# Shaping a Nanobody Against a DUF4878 Protein

The surface this nanobody covers is the side of a helix and the loops next to it, on a bacterial DUF4878 domain-containing protein. It mixes aromatic and aliphatic side chains with polar and charged ones.

Target sequence: MRRWGGLFLLPILFVFFLNACEEEESASPGPPEKHSRVYTLNEKYIIRGVANLLKEKGYADPKVDTEKGTVETDYIPAGNVRTKVVVTVKKLNQREREVTLLITTEKKVKEGWKAIKILEKPQYDKFFDEIEMQTYRELAKGY

Starting nanobody: QVQLQESGGGLVQAGGSLRLSCAASGNQPPITTYGWYRQAPGKEREFVAAIFKSIHPGYADSVKGRFTISRDNAKNTVYLQMNSLKPEDTAVYYCASGMSYYWGQGTQVTVSS

Computed backbone of the complex, before any changes:
Amino acid sequence: MRRWGGLFLLPILFVFFLNACEEEESASPGPPEKHSRVYTLNEKYIIRGVANLLKEKGYADPKVDTEKGTVETDYIPAGNVRTKVVVTVKKLNQREREVTLLITTEKKVKEGWKAIKILEKPQYDKFFDEIEMQTYRELAKGY
Amino acid sequence: QVQLQESGGGLVQAGGSLRLSCAASGNQPPITTYGWYRQAPGKEREFVAAIFKSIHPGYADSVKGRFTISRDNAKNTVYLQMNSLKPEDTAVYYCASGMSYYWGQGTQVTVSS
Repeated sequence: MRRWGGLFLLPILFVFFLNACEEEESASPGPPEKHSRVYTLNEKYIIRGVANLLKEKGYADPKVDTEKGTVETDYIPAGNVRTKVVVTVKKLNQREREVTLLITTEKKVKEGWKAIKILEKPQYDKFFDEIEMQTYRELAKGY
Repeated sequence: QVQLQESGGGLVQAGGSLRLSCAASGNQPPITTYGWYRQAPGKEREFVAAIFKSIHPGYADSVKGRFTISRDNAKNTVYLQMNSLKPEDTAVYYCASGMSYYWGQGTQVTVSS
């Protein structure tokens, strides 16, 4: 079965973002929410893994700040929607690192852009799972 | 500080099997997520497999269907079952966790034709 329109634009760029047109109709207004997960992973491997994972998802040149522990993208448009990702890694103790995702999605409106909420817990959980998998691949390169 | 010790390597003919072990000591609180890696002479170290707490294990494409990672948390041990071995699987095999800053001695696997 083929779905109309935006499906052929989505498979390459935003695998964890569904069809933007359909999500636009069901989206609710509101500020982006922070989501966090705690890992037993070295922050430098996490940062490298996140940067590479974001590149694979179509976010060219994620900006890495190793002193602040952040990885930040520019906005990437898809139709009338654009998305920006900010990942922050915080050291909790000797073994634990808290990774916080701030994924901002905006819809184009008459006078600019309006924040909308289209991602739900399963999409965040999938991204956190991918971060862990990618980070373990990065271990091969050492530090 | 967690210390990891690999064992179970050896010489095996192509098509054969080996099981590697990775014993963790000083594991307080317990770490349950681990990876296997390998390095052949003159090549970069590469990812082989990883086992996670809540998601399915991951494998390199070159070993999918032939290798299986598993763990025994009571024994603080991770295993790599290697079946249908090929000469290109010849390498020193290492285990690591996400907090490892050092590689151990590894265990040599040699697959003869």

Numbering is sequential along each chain, not by an antibody scheme. All structures and outcomes here are predictions from models, and none has been checked by experiment. Each candidate is compared with the baseline, the best design so far, and its mutations carry forward only if it ranks better.

## The helix face and neighbouring loops

The first candidate is P29S+I31T. In CDR1, Pro29 and Ile31 both rest against target Arg95, and Pro29 adds a backbone hydrogen bond. The candidate ranks far worse. Ser29 makes no lasting contact, Thr31 only grazes target Arg37, and the binder shifts. Losing the nonpolar support for target Arg95 may be the cause.

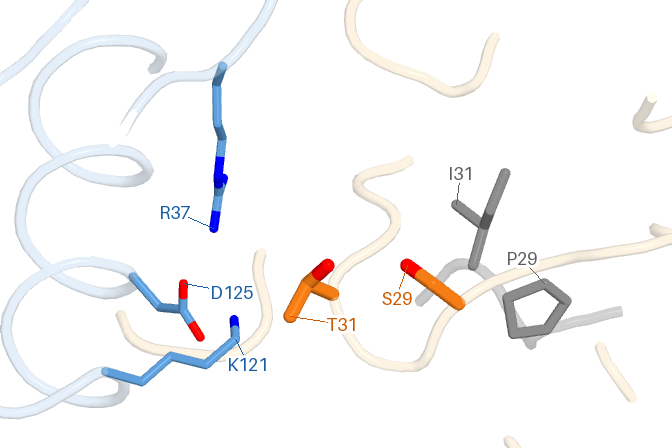
P29S+I31T with target Arg37, Lys121 and Asp125; old side chains are gray, new ones orange and target residues blue. Dashes in these pictures mark polar contacts in a single prediction; the text counts only contacts that most of the models share.

In I55L+S97Y, the original Ile55 lies against target Asp129 and Met133, while Ser97 brushes target Tyr136 and Leu139. This pair ranks far worse, with no reliable binding orientation predicted. Tyrosine may need more room than the serine site offers.

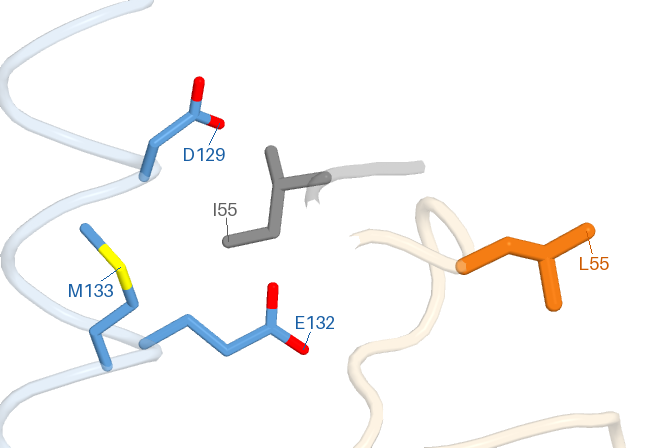
I55L with target Asp129, Glu132 and Met133.

H56K+G58W+G98L changes two disengaged CDR2 residues and Gly98, whose backbone hydrogen-bonds to target Asn42 and Tyr136. The result ranks worse. Trp58 meets target Met133, Tyr136 and Arg137, and Leu98 meets target Leu41, Glu132, Thr135 and Tyr136. However, the binder moves, separating Pro29 from target Arg95 and framework Tyr37 from target Leu139. These losses may outweigh the added packing.

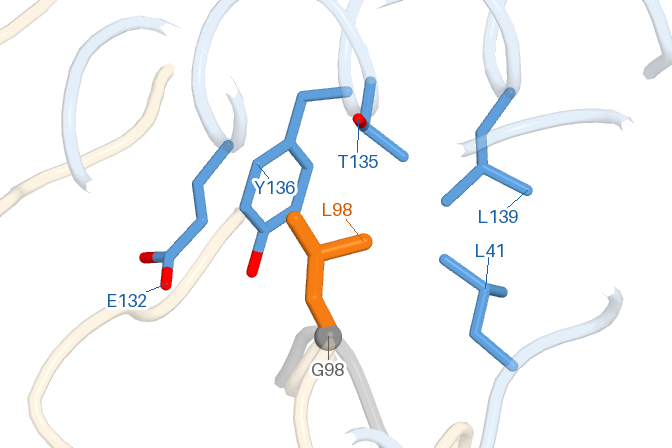
G98L with target Leu41, Glu132, Thr135 and Tyr136.

G35H+S100M replaces residues that lightly touch target Tyr136 and Tyr45, respectively. It ranks far worse. His35 hydrogen-bonds to target Glu132 and Met100 lies against target Leu41 and Tyr136, but in a different binding arrangement, suggesting that the original cannot accommodate the larger pair.

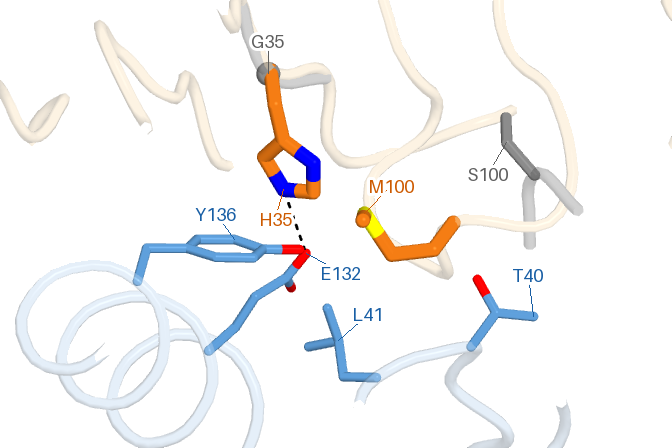
G35H+S100M with target Thr40, Leu41, Glu132 and Tyr136.

I31T+G58W+G98L combines earlier mutations at Ile31, which touches target Arg95, the free Gly58, and Gly98, bonded to target Asn42 and Tyr136. The combination ranks far worse and cannot be placed confidently, so no contacts are available to explain it.

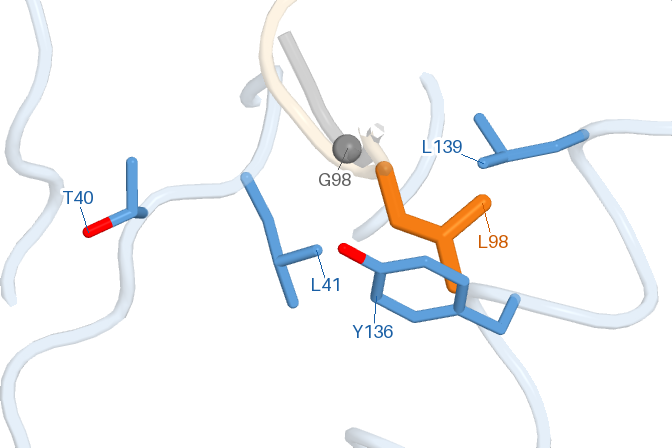
G98L with target Thr40, Leu41, Tyr136 and Leu139.

I31W+S97A+M99I alters Ile31 beside target Arg95, Ser97 near the helix, and Met99, which spans target Thr40, Leu41, Asn42 and Arg95. It ranks far worse, and its placement is uncertain. Bulky tryptophan or branched isoleucine might fit poorly against the loops.

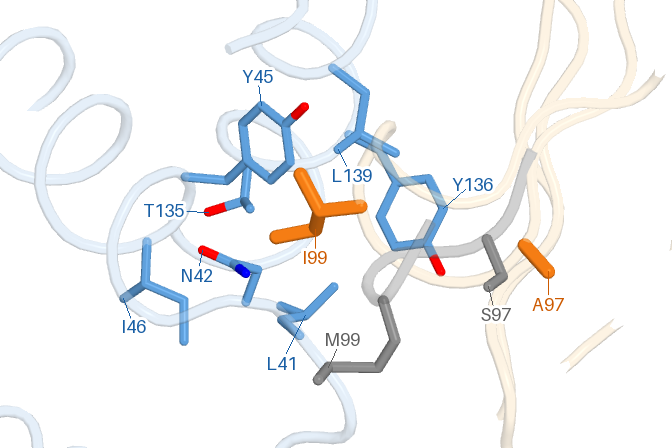
S97A+M99I with target Leu41, Asn42, Tyr136 and Leu139.

## Around target Tyr136

T33Y+G35W+S97F surrounds target Tyr136 with aromatic rings. Binder Thr33 originally contacts this tyrosine through packing and a backbone hydrogen bond, while Gly35 and Ser97 just reach it. The candidate ranks far worse, yielding no dependable complex. Crowding is plausible, since all three small residues become large.

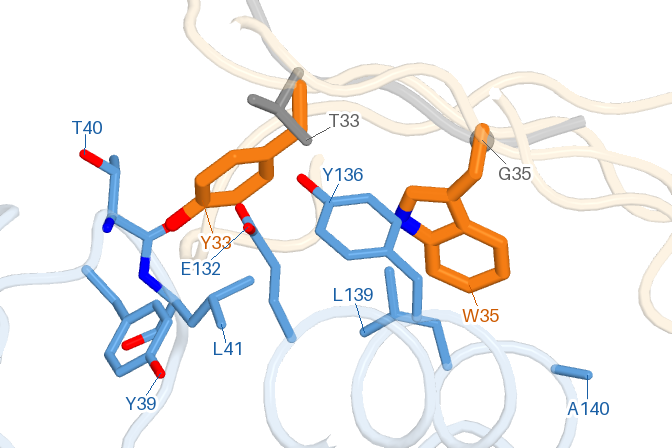
T33Y+G35W with target Thr40, Leu41, Glu132 and Tyr136.

Next comes G26R+A50M+F52L. Gly26 skims target Arg95, Ala50 touches target Tyr136, and Phe52 covers target Glu132, Met133 and Tyr136. The ranking is far worse, with no convincing orientation. Methionine may overfill the alanine's space, although its effect is not isolated.

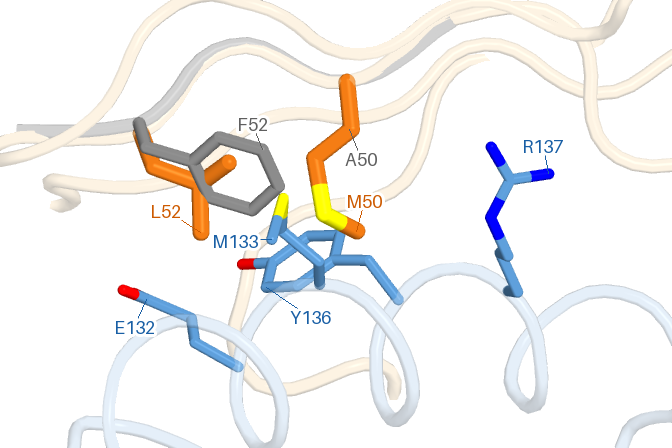
A50M+F52L with target Glu132, Met133, Tyr136 and Arg137.

F52T+G98L removes that same phenyl ring from the helix and replaces the glycine bonded to target Asn42 and Tyr136. It ranks far worse. Thr52 contacts target Asp129 and Met133, and Leu98 contacts target Tyr136 and Leu139. The shifted binder loses backbone bonds to target Asn42 and Arg95, which may cost more than the leucine supplies.

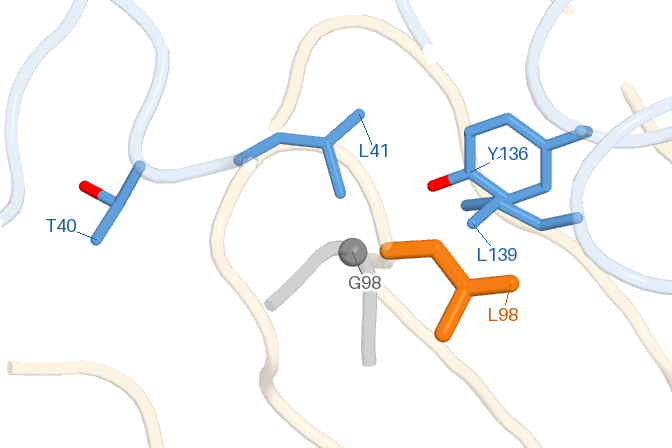
G98L with target Thr40, Leu41, Tyr136 and Leu139.

P29N+I31P+F52D changes both residues packed against target Arg95, together with the ring beside target Glu132. This candidate ranks far worse and has no trustworthy placement. Aspartate could be repelled by the glutamate, and relocating proline could reshape CDR1.

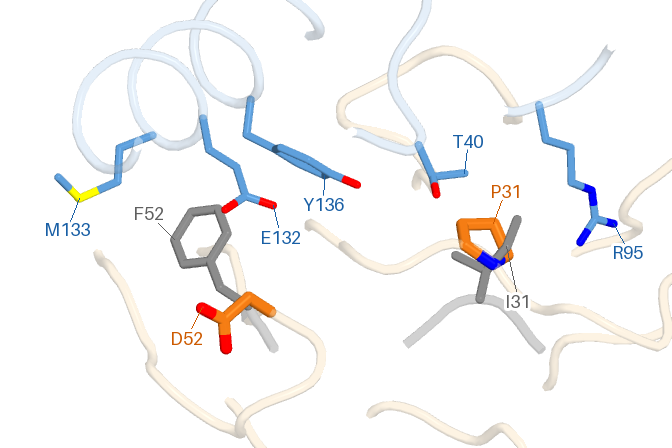
I31P+F52D with target Thr40, Arg95, Glu132 and Tyr136.

## The target's Thr40 loop and Tyr45

In T32D+G98L+M99A, Thr32 starts without a stable partner, Gly98 bonds to target Asn42 and Tyr136, and Met99 lies across the Thr40 loop and Arg95 of the target. The candidate ranks better and becomes the baseline.

Asp32 forms a salt bridge with target Arg95. Leu98 nestles against target Leu41, Tyr136 and Leu139 while keeping the backbone bond to target Asn42, and Ala99 stays against the loops. The binder shifts, and its Thr33 trades contact with target Tyr136 for hydrogen bonds to target Thr40. Because G98L also appears in candidates that rank worse, context seems to matter: the smaller alanine or the new charge pair may help leucine fit.

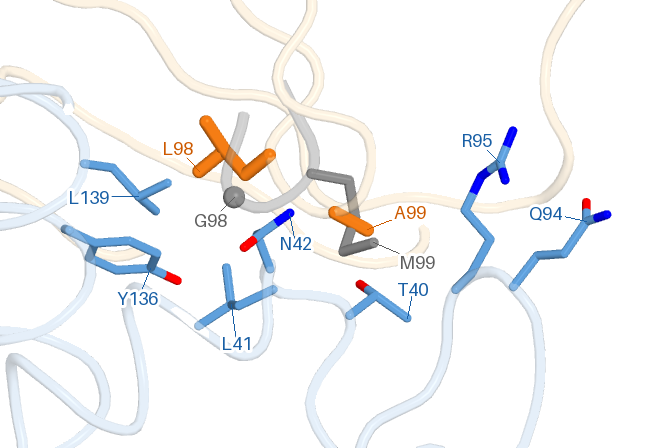
G98L+M99A with target Leu41, Asn42, Arg95, Tyr136 and Leu139.

L98N+A99E puts polar groups in place of the leucine in that hydrophobic patch and the alanine beside target Thr40 and Arg95. It ranks far worse. Asn98 hydrogen-bonds to target Thr40 and Glu99 pairs with target Arg95, but the binder moves and both positions lose their packing and their bonds to target Asn42. The new polar contacts apparently fail to compensate.

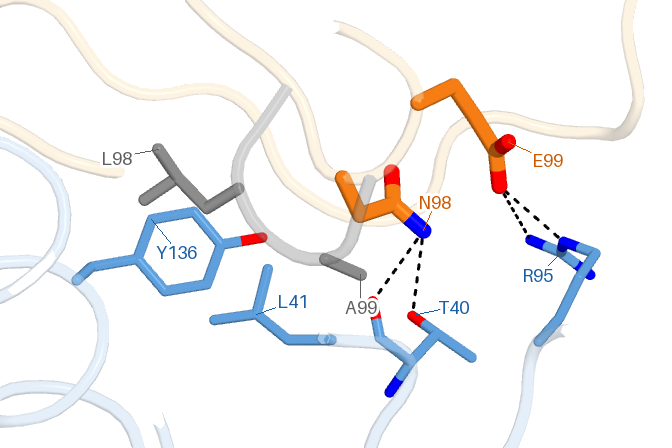
L98N+A99E with target Thr40, Leu41, Arg95 and Tyr136.

I31T+Y101V acts on two binder loops. Ile31 now only grazes target Thr40 and Arg95, whereas Tyr101 lies against target Tyr45 and Leu139 and hydrogen-bonds to both and to target Gly142. The pair ranks better and is carried into the baseline. Thr31 makes a backbone bond to target Thr40, Val101 fits against target Asn42, Tyr45 and Leu139, and Thr33 regains target Tyr136. Smaller side chains may allow closer seating, though neither mutation is tested alone.

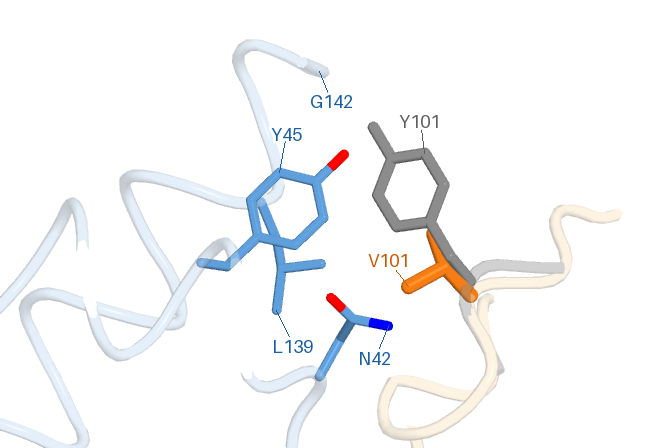
Y101V with target Asn42, Tyr45, Leu139 and Gly142.

## The CDR2 edge and CDR1 contacts

Q28V+I55G+H56K replaces two residues now without steady contacts, plus His56, which hydrogen-bonds to target Glu132. The ranking is about the same, so the baseline stays. Lys56 gains a salt bridge to that glutamate but approaches the positive target Arg37, and CDR1 loses backbone bonds to target Thr40. These effects may cancel.

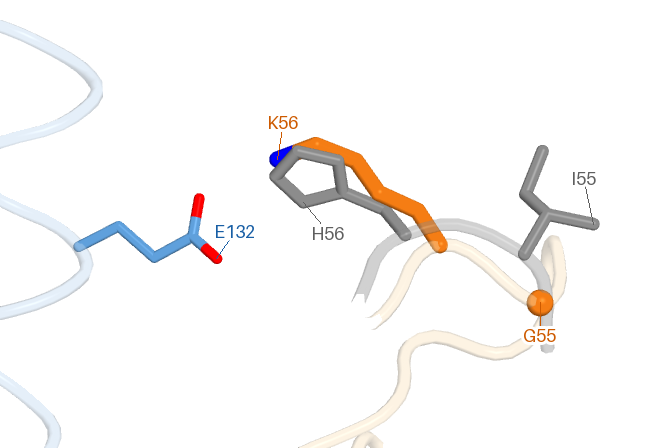
I55G+H56K with target Glu132.

With P29S+G58W, the residues replaced are a proline against target Arg95 and a glycine just reaching target Met133. The result ranks far worse. Trp58 contacts target Tyr136 and Arg137, but Ser29 disengages, Thr31 loses target Thr40, and Tyr37 loses target Leu139. Added bulk on the helix again seems a poor trade for existing contacts.

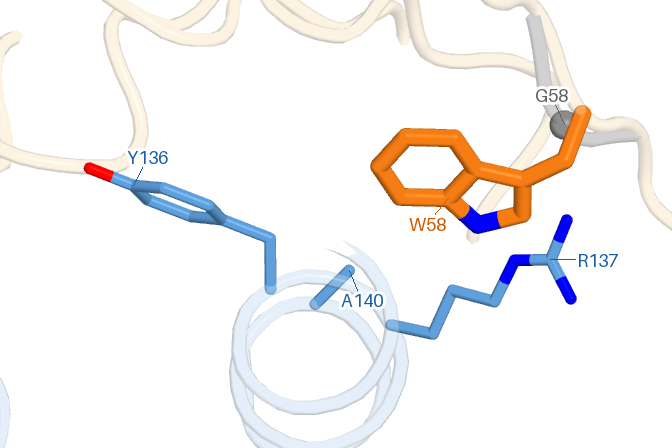
G58W with target Tyr136, Arg137 and Ala140.

T31I+F52S+L98N changes two residues now touching target Thr40, along with the leucine in the hydrophobic patch. It ranks roughly level and is not kept. Ile31 makes only light contact and Ser52 none that lasts, but Asn98 retains target Leu41, Leu139 and the backbone bond to target Asn42. Leucine thus appears replaceable, which points tentatively to A99E as the difficulty in L98N+A99E.

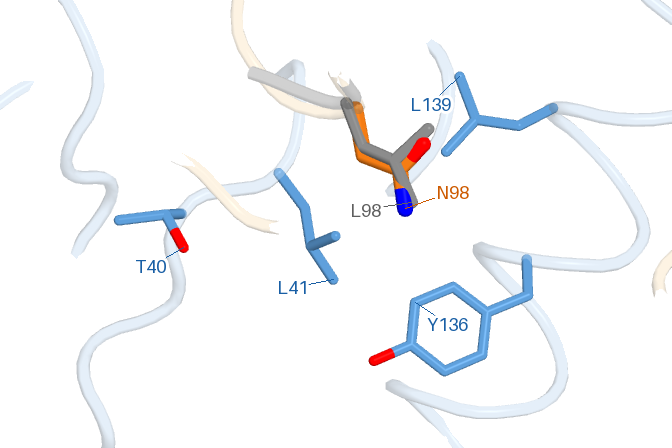
L98N with target Thr40, Leu41, Tyr136 and Leu139.

P29Y+T33Q+A50L enlarges Pro29 on target Arg95, Ala50 on target Tyr136, and Thr33, which bonds to target Thr40 and touches target Leu41 and Tyr136. It ranks far worse, without a credible predicted complex. These sites may have little spare room.

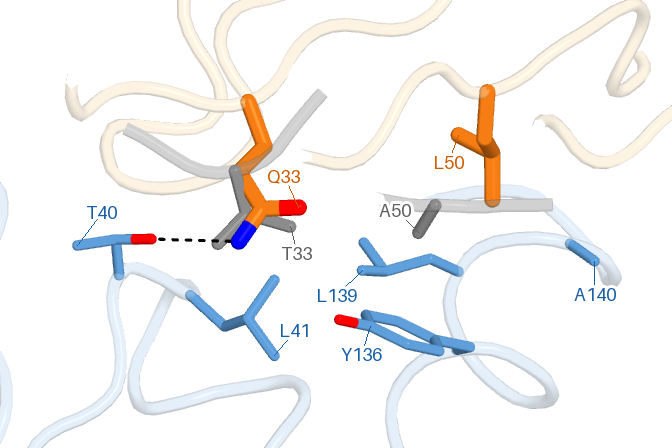
T33Q+A50L with target Thr40, Leu41 and Tyr136.

P29S+T33I+L98R alters the contacts with target Arg95, Thr40 and the hydrophobic patch, respectively. The candidate ranks far worse, and its orientation is unresolved. Isoleucine lacks threonine's hydrogen-bonding hydroxyl, and arginine would bring charge into nonpolar surroundings; either could contribute.

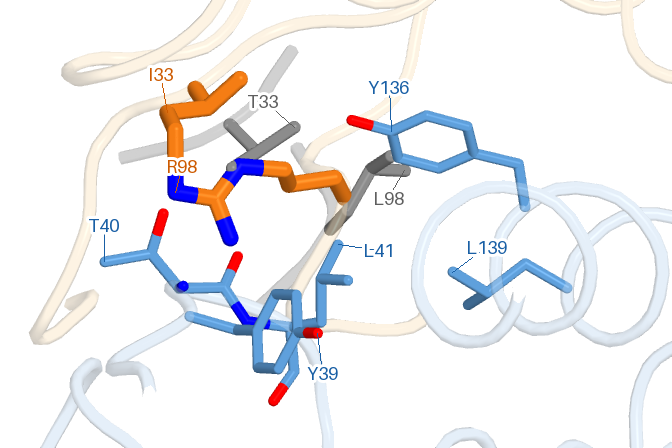
T33I+L98R with target Thr40, Leu41, Tyr136 and Leu139.

## The whole interface

The best design carries I31T+T32D+G98L+M99A+Y101V. It ranks far better than the start, and its interface is predicted with confidence.

Final nanobody: QVQLQESGGGLVQAGGSLRLSCAASGNQPPTDTYGWYRQAPGKEREFVAAIFKSIHPGYADSVKGRFTISRDNAKNTVYLQMNSLKPEDTAVYYCASLASVYWGQGTQVTVSS

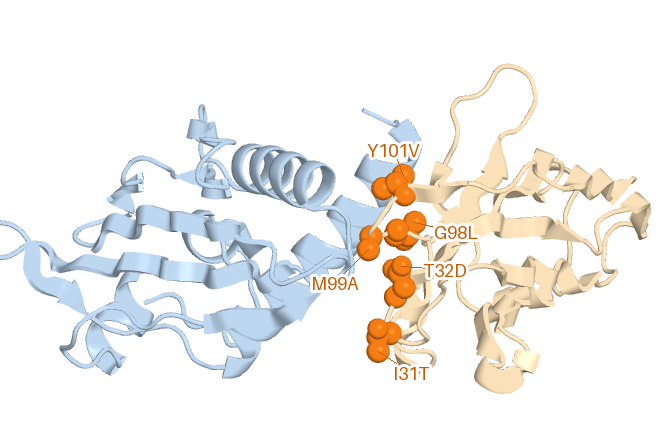
The final complex, with the target pale blue, the binder pale orange and side chains that differ from the start as orange spheres.

The predictions favor a binder that hydrogen-bonds to the target's Thr40 loop while covering target Leu41, Tyr136 and Leu139. On the binder, Thr33 supplies a compact hydroxyl-bearing side chain for target Thr40, and the backbones of positions 98 and 99 engage target Asn42. Leucine suits position 98 alongside Asp32 and a small Ala99, though asparagine is tolerated in one combination. Binder Pro29 and Asp32 sit against target Arg95, aromatic Tyr37 and Phe47 and small Ala50 cover the helix, and compact Val101 meets target Tyr45. Binder positions 31, 52, 55 and 56 appear more adaptable in this arrangement.

The predictions disfavor combinations that replace binder Pro29, enlarge positions 33, 35, 50, 58 or 97, or put charge at 98 or 99, although none of these mutations is tested alone. New packing or a new salt bridge seems to offer little when it displaces the binder from the target's loops.